# Tuning a minibinder against an archaeal UPF0200 protein

The target was the archaeal UPF0200 protein ENX13_07415, or possibly one domain of it. Its binding site spanned helices, a strand and nearby loops, mixing hydrophobic side chains with charged ones.

Target sequence: MTEEEKVRLILLTGMPGSGKEEFLKICMNRGLRILRMGDFVRSEAVSRGLELTDENVGSLAQSMRESEGFDYWAKKTVEALDDRITLVDGVRGRAEVAFFRRAVKGRIVVVAVHASPMTRYQRLLARARSDAPRSWEEFERRDQRELRWGLGDVIARADYIIPNEGSLEDLRKRVEAVLDEIIR

Starting 70-residue minibinder: MTEKDKIILDKLDKFEKSLIQLFKEAQEMKEKGEISKETFKFLFEEVILTSNTIFSIFKKKLKKELKKAE

Computed backbone of the complex, before any changes:
């Protein structure tokens, strides 16, 4: 298999509550390297002495996109890559995907995990985390924020879309099949 | 790069591998009911994945600094 045919990066995306976590767990069990783009934002916030609140992290992410370019966080992610097959979680925009394709030699595959809004809402509520939406209206506002960043465009153009409306076992089987095809 | 630099980088590689082992052990404990699904999720998302990304950032920075000293 030539270098161009071997997978180099797997870019994982999906709306909040879609169930991307099972994809990450299976990749971790396979020994794949995982980097999360949001952690690059948090790392930069710490280096600037910012408290790690949703407001501060979100404001920093946006301000760097506006001042340095919408591919800024993708650039930071590429700087941390090594020669291993790497899954990058949290890709949100066309500019980021385009940067990865320009900067990284080898095959890049975009995978989206998808679930309907009601399913995602109920899953976020069931988590009982402090960041759970307080209402359907807050959930929709968060979705619109993600869509304004370009997340819908990345999902619509994904190489693989994995539906997650059924059982955890069904999701796991779909994820394994996709990974077997990508990594073969 | 000096021989001591290579030892430090090797130790950092071993630490990174220990995160994978922590994940596998926590996953096994969750499957046996020894920890809750919520505890496992916190360990995976907030401890293991965050540490893996942050460590990758700092490891690359360290390699750059070690090369500048040559």
């Amino acid at each position: 298999m030539t270098e161009e045919e071997k997978v180099r990066l797997i870019l994982l995306t999906g709306m909040p509550g879609s169930g991307k976590e099972e994809f990450l767990k299976i990749c971790m069990n396979r020994g794949l390297r995982i980097l999360r783009m949001g952690d690059f934002v948090r790392s930069e916030a710490v280096s600037r002495g910012l408290e790690l609140t949703d407001e501060n992290v979100g404001s920093l992410a946006q301000s760097m996109r506006e001042s340095e370019g919408f591919d800024y966080w993708a650039k930071k992610t590429v700087e941390a890559l090594d020669d291993r097959i790497t899954l990058v979680d949290g890709v949100r925009g066309r500019a980021e995907v385009a940067f990865f394709r320009r900067a990284v030699k080898g095959r890049i595959v975009v995978v989206a995990v998808h679930a309907s809004p009601m399913t995602r809402y109920q899953r976020l509520l069931a988590r009982a985390r402090s960041d759970a939406p307080r209402s359907w209206e807050e959930f929709e506002r968060r979705d619109q924020r993600e869509l304004r960043w370009g997340l819908g465009d990345v999902i619509a153009r994904a190489d693989y879309i994995i539906p997650n409306e059924g059982s955890l076992e069904d999701l796991r089987k779909r994820v394994e099949a996709v990974l077997d095809e990508i990594i073969r | 790069m000096t021989e001591k630099d290579k030892i430090i980088l090797d130790k950092l590689d071993k630490f990174e591998k220990s995160l994978i082992q922590l994940f596998k052990e926590a996953q096994e404990m969750k499957e046996k009911g020894e920890i809750s699904k919520e505890t496992f999720k916190f360990l995976f998302e907030e401890v293991i994945l965050t540490s893996n990304t942050i460590f990758s950032i700092f490891k690359k920075k360290l390699k750059k600094e070690l090369k500048k000293a040559e």

All structures, and all verdicts on whether binding rose, fell or held, came from computation rather than measurement. Each variant was built on the best design so far, the incumbent, and compared with it. Replacements always refer to the binder.

## 1. Phe23Arg + Glu45Lys

Phe23, in the binder's first helix, lay against the target's Lys25, Met28 and Asn29. Glu45, in the second, sat near the target's Glu21, hydrogen-bonded to Arg36 through backbone and paired with Arg129.

Scored against the target, the variant showed a large predicted loss in affinity. No reliable pose emerged. Losing aromatic packing or reversing a paired charge could each have been responsible.

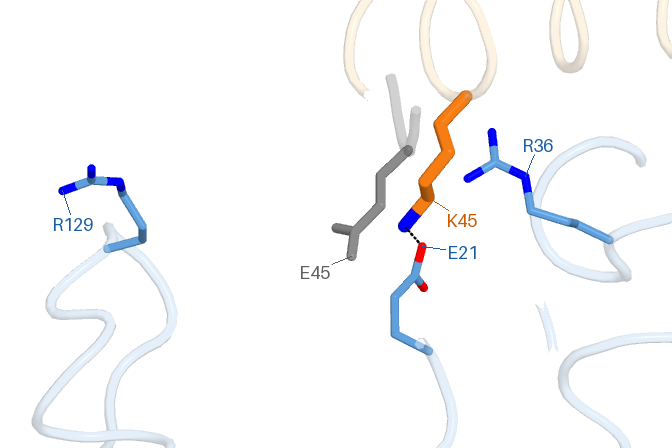
Glu45Lys with the target's Glu21, Arg36 and Arg129; in all close-ups, old side chains are gray, new ones orange and target residues blue. Dashes in these pictures mark polar contacts in a single prediction; the discussion ignores those that don't recur across predictions.

## 2. Lys41Leu + Leu49Ala

In the second helix, Lys41 rested on the target's Arg127, near Arg129, while Leu49 covered the target's Ile34 and Arg36.

This variant was predicted to bind far less strongly than the incumbent, and could not be placed confidently. Alanine may have been too small to fill leucine's space, although neither replacement was tested alone.

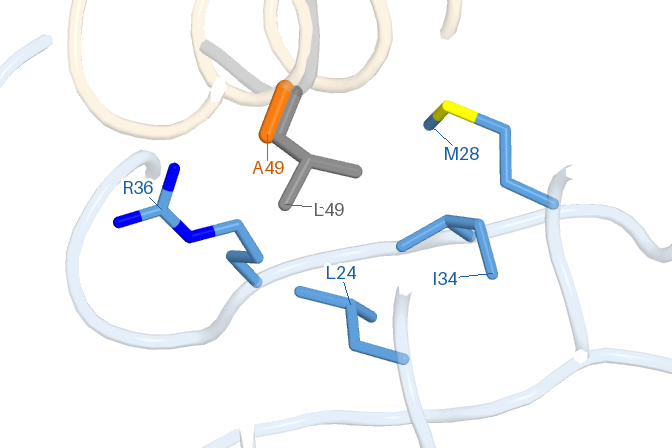
Leu49Ala with the target's Leu24, Met28, Ile34 and Arg36.

## 3. Leu49Tyr + Asn52Leu + Ser56Trp

All three positions faced the target's strand: Leu49 against Ile34 and Arg36, Asn52 grazing Ile34 and Leu35, and Ser56 hydrogen-bonded to Arg33.

The variant behaved as a severely compromised binder in the model, with no convincing pose. Two large aromatic side chains may have crowded this closely fitted surface.

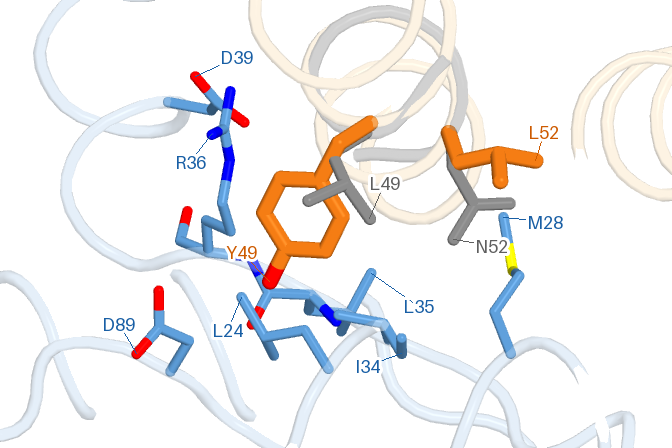
Leu49Tyr + Asn52Leu overlaid on the incumbent's pose, with target residues including Ile34, Leu35 and Arg36.

## 4. Glu16Val + Gln27Asn

In the first helix, Glu16 formed a salt bridge with the target's Arg84, and Gln27 a hydrogen bond with its Asn29.

These replacements were predicted to impair binding greatly, leaving the pose uncertain. Valine cannot form a salt bridge and asparagine has less reach than glutamine, so either link may have mattered.

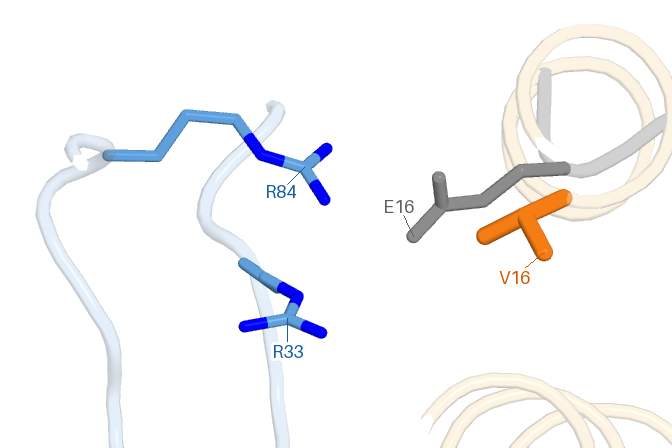
Glu16Val with the target's Arg33 and Arg84.

## 5. Glu16Arg + Glu45Gln + Thr53Glu

Glu16 and Glu45 paired with the target's Arg84 and Arg129, respectively. Thr53, in the second helix, hydrogen-bonded to the target's Arg36 backbone and Asp39, and touched its Phe40.

The expected effect on affinity was strongly detrimental, and no dependable complex formed. Like-charge repulsion was a plausible cause, since Arg16 would face the target's Arg84 and Glu53 its Asp39.

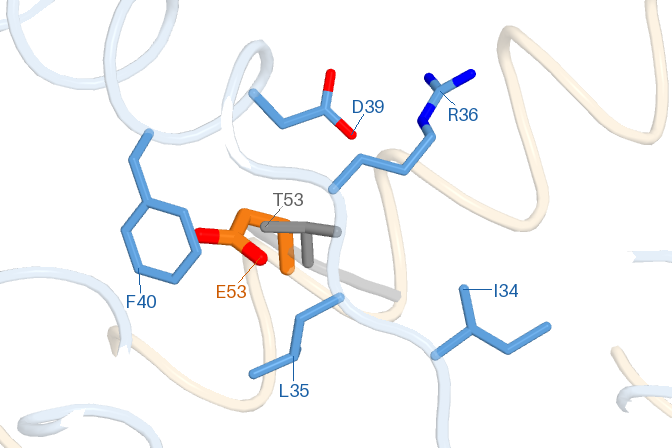
Thr53Glu overlaid on the incumbent's pose, with target residues including Arg36, Asp39 and Phe40.

## 6. Lys24Phe + Glu45Met

Lys24, in the first helix, only brushed the target's Asn29. Glu45 had its salt bridge to the target's Arg129, but also an acidic neighbor in Glu21.

Together, these appeared to favor predicted binding, and the variant became the incumbent. Phe24 settled against the target's Asn29. Met45 packed on the target's Glu21 and Leu24 and kept the backbone hydrogen bond to Arg36. Added packing and less repulsion probably outweighed the lost salt bridge and the loss of hydrogen bonds from the binder's Thr50 and Thr53.

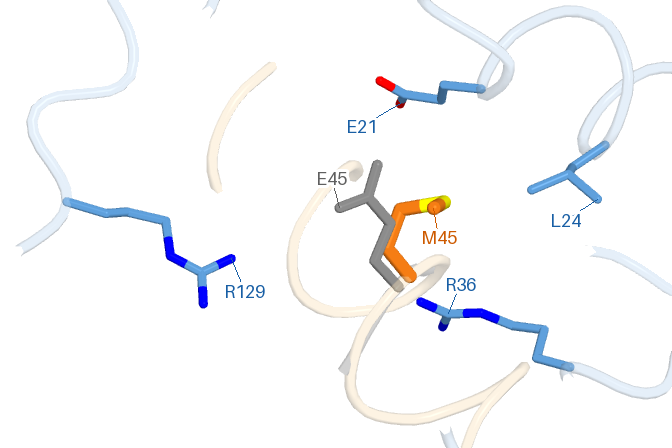
Glu45Met with the target's Glu21, Leu24, Arg36 and Arg129.

## 7. Lys30Ala + Lys41Glu

Lys30, in the first helix, sat near the target's similarly charged Lys25. Lys41 now formed a salt bridge with the target's Glu21.

Computed affinity was essentially unchanged, so the incumbent stayed. Ala30 made no lasting contact, while Glu41 paired with the target's Lys25 but approached its Glu22. One salt bridge and one repulsion had seemingly been exchanged for others.

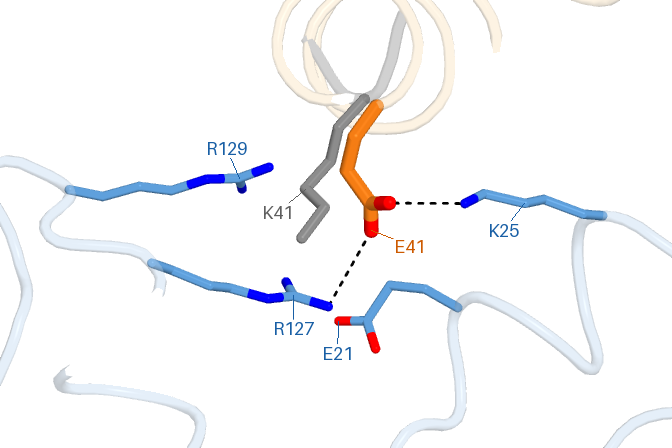
Lys41Glu with the target's Glu21, Lys25, Arg127 and Arg129.

## 8. Thr50Pro + Ser56Ala + Lys60Gln

Along the second helix, Thr50 hydrogen-bonded to the target's Asp39, Ser56 did so to its Arg33, and Lys60 leaned on its Glu79.

The variant was predicted to bind more strongly and took over as incumbent. Pro50 packed on the target's Arg36, Ala56 lightly touched Arg33, Leu35 and Ala80, and Gln60 reached both Glu79 and Ala80. A closer fit may have offset the lost hydrogen bonds, but the contacts did not clearly explain the gain.

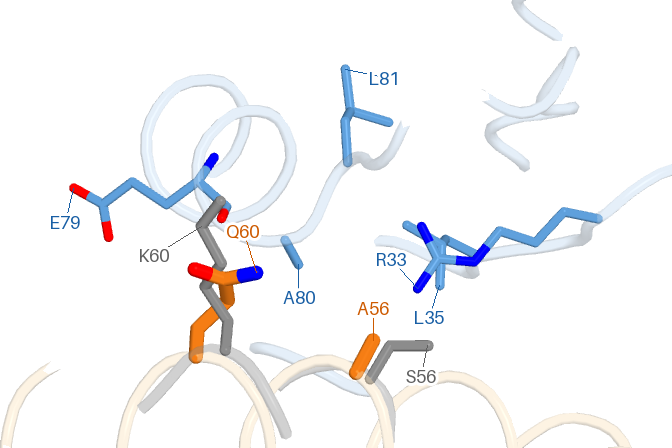
Lys60Gln + Ser56Ala with the target's Arg33, Leu35, Glu79, Ala80 and Leu81.

## 9. Ile20Glu + Phe40Pro + Gln60Asn

Ile20, in the first helix, skimmed the target's Met28. The binder's Phe40, in the second, rested on the target's Lys25, and Gln60 on its Glu79 and Ala80.

In the model, this was a weaker binder. Glu20 remained marginal, Pro40 made no steady contact, and Asn60 kept only the target's Glu79. The binder's Phe23 and Gln27 also let go of the target's Asn29. Proline may have both removed aromatic packing and disturbed the helix.

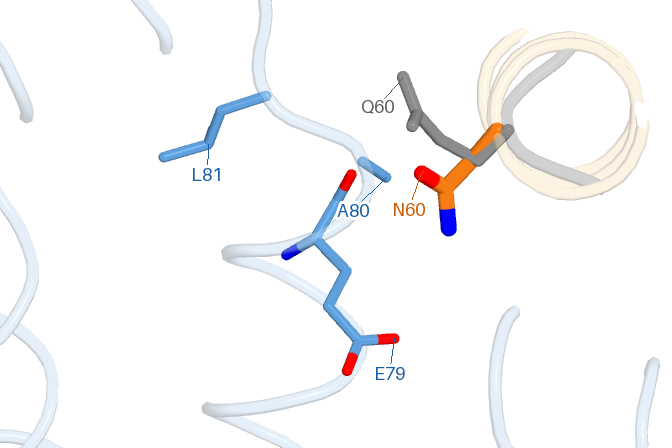
Gln60Asn with the target's Glu79, Ala80 and Leu81.

## 10. Gln21Glu + Lys41Glu

The binder's Gln21, in the first helix, had no regular partner. Lys41 paired with the target's Glu21 and lay near its Arg127.

The pair probably made little difference to predicted binding and was not kept. The binder's new Glu21 stayed unengaged, and Glu41 again found the target's Lys25. With both charges available nearby, position 41 apparently accepted either sign.

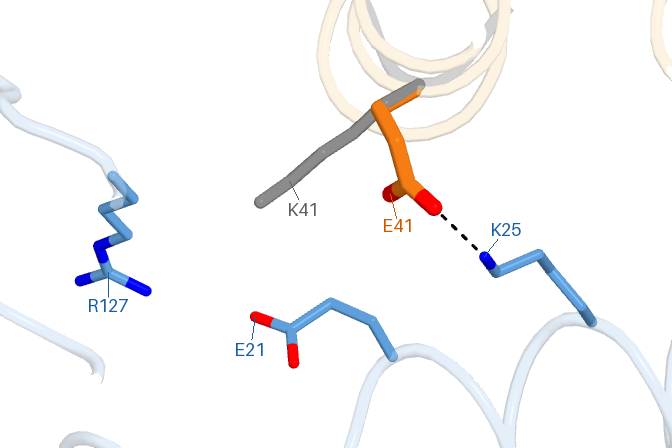
Lys41Glu with the target's Glu21, Lys25 and Arg127.

## 11. Pro50Glu + Gln60Asn

Pro50 lay against the target's Arg36, and Gln60 against its Glu79 and Ala80.

No real effect on affinity was expected, and the incumbent remained. Glu50 packed on the target's Asp39 despite their shared charge, and Asn60 touched only Glu79. This tolerance suggested that variant 9 had suffered mainly from Ile20Glu or Phe40Pro.

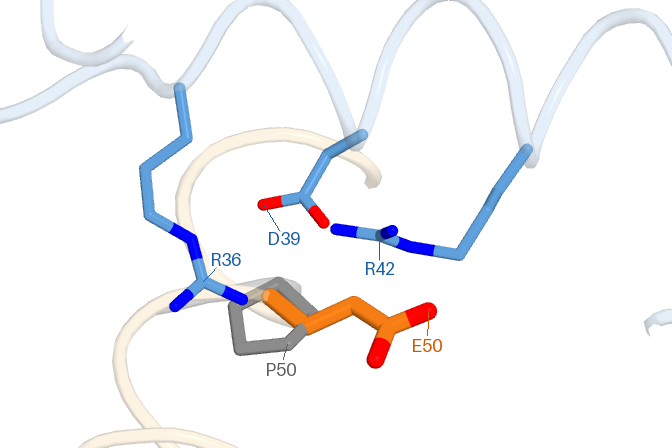
Pro50Glu with the target's Arg36, Asp39 and Arg42.

## 12. Glu16Arg + Phe24Ile + Gln60Leu

Glu16 paired with the target's Arg84, Phe24 covered its Asn29, and Gln60 met its Glu79 and Ala80.

As a set, these appeared to disfavor predicted binding. Arg16 now faced the target's Arg84, Ile24 lost steady contact, and Leu60 retained only the target's Glu79. Repulsion and reduced packing were both likely contributors.

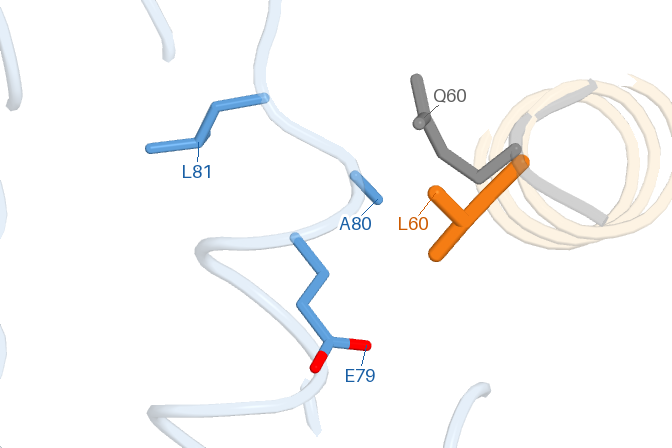
Gln60Leu with the target's Glu79, Ala80 and Leu81.

## 13. Asn52Ser + Ile57Lys

Asn52 lightly touched the target's Met28, Ile34 and Leu35. Ile57, farther along the second helix, packed on the target's Phe40.

The variant showed a large loss in computed affinity and adopted a different pose. Ser52 had no steady partner, and Lys57 merely grazed the target's Arg127 and Ala128. A charged side chain probably suited the surface around the target's Phe40 poorly.

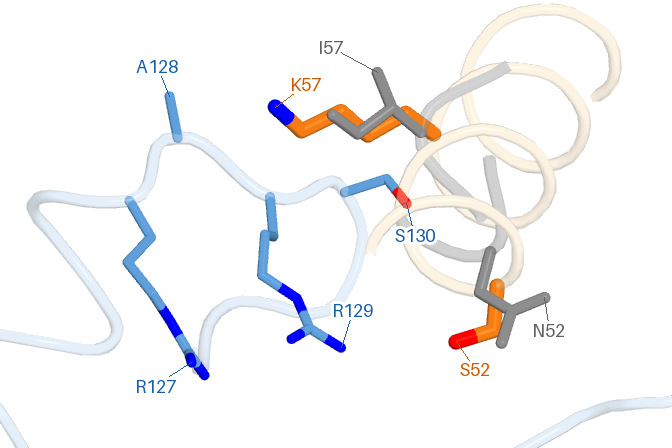
Ile57Lys + Asn52Ser with the designs superimposed, showing the target's Arg127, Ala128, Arg129 and Ser130.

## 14. Lys37Glu + Ile57Tyr

Lys37, in the second helix, made no consistent target contact, while Ile57 rested on the target's Phe40.

This variant was predicted to bind more strongly and became the incumbent. Tyr57 packed on the target's Phe40, Lys76, Glu79 and Ala80, hydrogen-bonding to Lys76 and Glu79. The binder's Ile54 gained packing on the target's Phe40 and Ser43. Tyrosine's ring and hydroxyl seemed well matched to this partly polar patch, although Glu37, still out of contact, could have contributed indirectly.

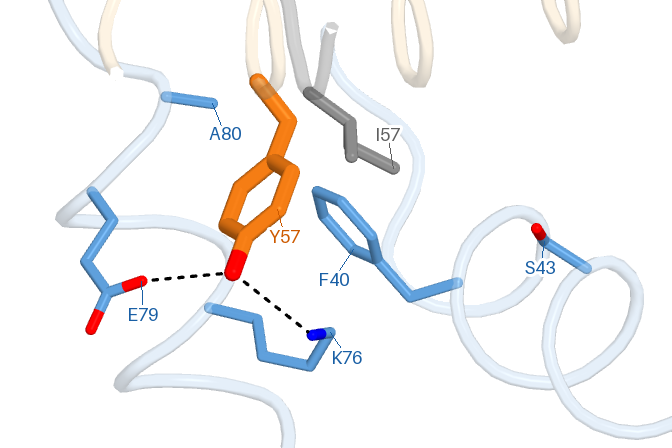
Ile57Tyr with the target's Phe40, Ser43, Lys76, Glu79 and Ala80.

## 15. Thr53Ser + Ile54Thr + Ala56Arg

Thr53 hydrogen-bonded to the target's Arg36 backbone and Asp39, and packed on Leu35 and Phe40. Ile54 covered the target's Phe40 and Ser43, while Ala56 just reached its Arg33, Leu35 and Ala80.

The modelled variant was a badly compromised binder, without a trustworthy pose. Trimming positions 53 and 54 may have loosened the packing, and arginine would have brought bulk and positive charge beside the target's Arg33.

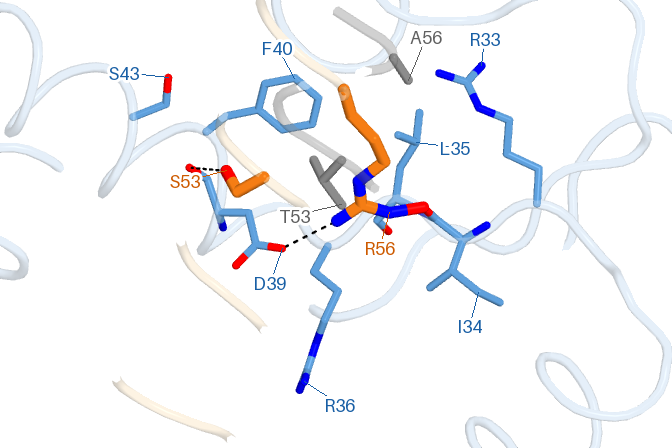
Thr53Ser + Ala56Arg with target residues including Arg33, Leu35, Arg36, Asp39 and Phe40.

## 16. Glu16Asp + Gln27Glu + Pro50Lys

Glu16 now bridged the target's Arg33 and Arg84. Gln27 hydrogen-bonded to the target's Asn29, and Pro50 touched its Asp39.

These replacements probably impaired binding, according to the prediction. Asp16 paired only with the target's Arg84, Glu27 kept its hydrogen bond, and Lys50 touched the target's Asp39 but approached its Arg42. The binder's Met45 and Thr53 each lost a hydrogen bond. Aspartate's shorter reach and the new repulsion may both have hurt.

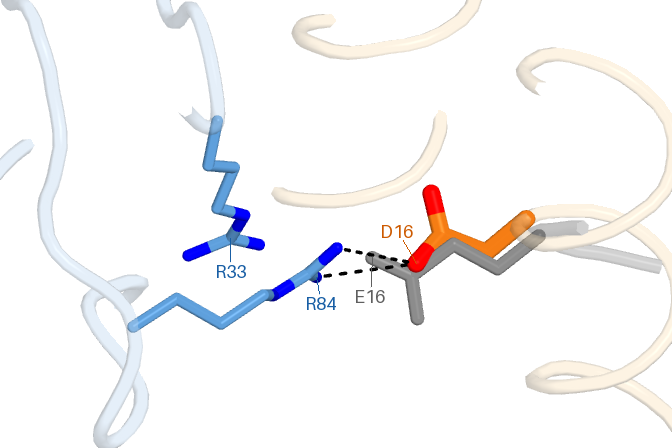
Glu16Asp with the target's Arg33 and Arg84.

## What the predictions favor

The best design was variant 14, carrying Lys24Phe + Lys37Glu + Glu45Met + Thr50Pro + Ser56Ala + Ile57Tyr + Lys60Gln. It had a confidently modelled interface and was predicted to bind far better than the start.

Final sequence: MTEKDKIILDKLDKFEKSLIQLFFEAQEMKEKGEISEETFKFLFMEVILPSNTIFAYFKQKLKKELKKAE

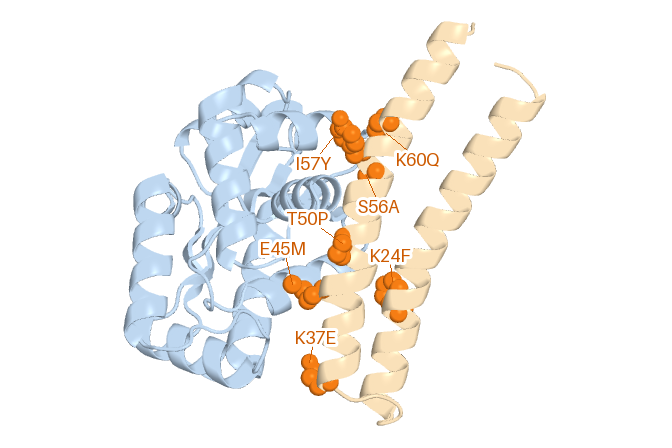
The final complex, with the target pale blue, the binder pale orange and side chains that differ from the start as orange spheres.

Because replacements came in groups, individual preferences remained inferences. The predictions favored hydrophobic cover for the target's Leu24, Lys25, Met28 and Asn29, supplied by the binder's Phe23, Phe24, Phe40, Phe44 and Met45. Along the target's strand and adjoining helix, they favored the binder's mid-sized Leu49, Thr53 and Ile54, with a small residue at 56. At 57 they favored tyrosine, able to pack on the target's Phe40 while hydrogen-bonding to its Lys76 and Glu79.

The favored polar links were binder Glu16 to the target's Arg33 and Arg84, and binder Gln27 to its Asn29. Binder positions 41, 50 and 60 allowed some latitude. The changes to avoid, on these predictions, were shrinking the central packing residues, putting bulk at 56, and placing positive charge at 16 or 57 or negative charge at 53.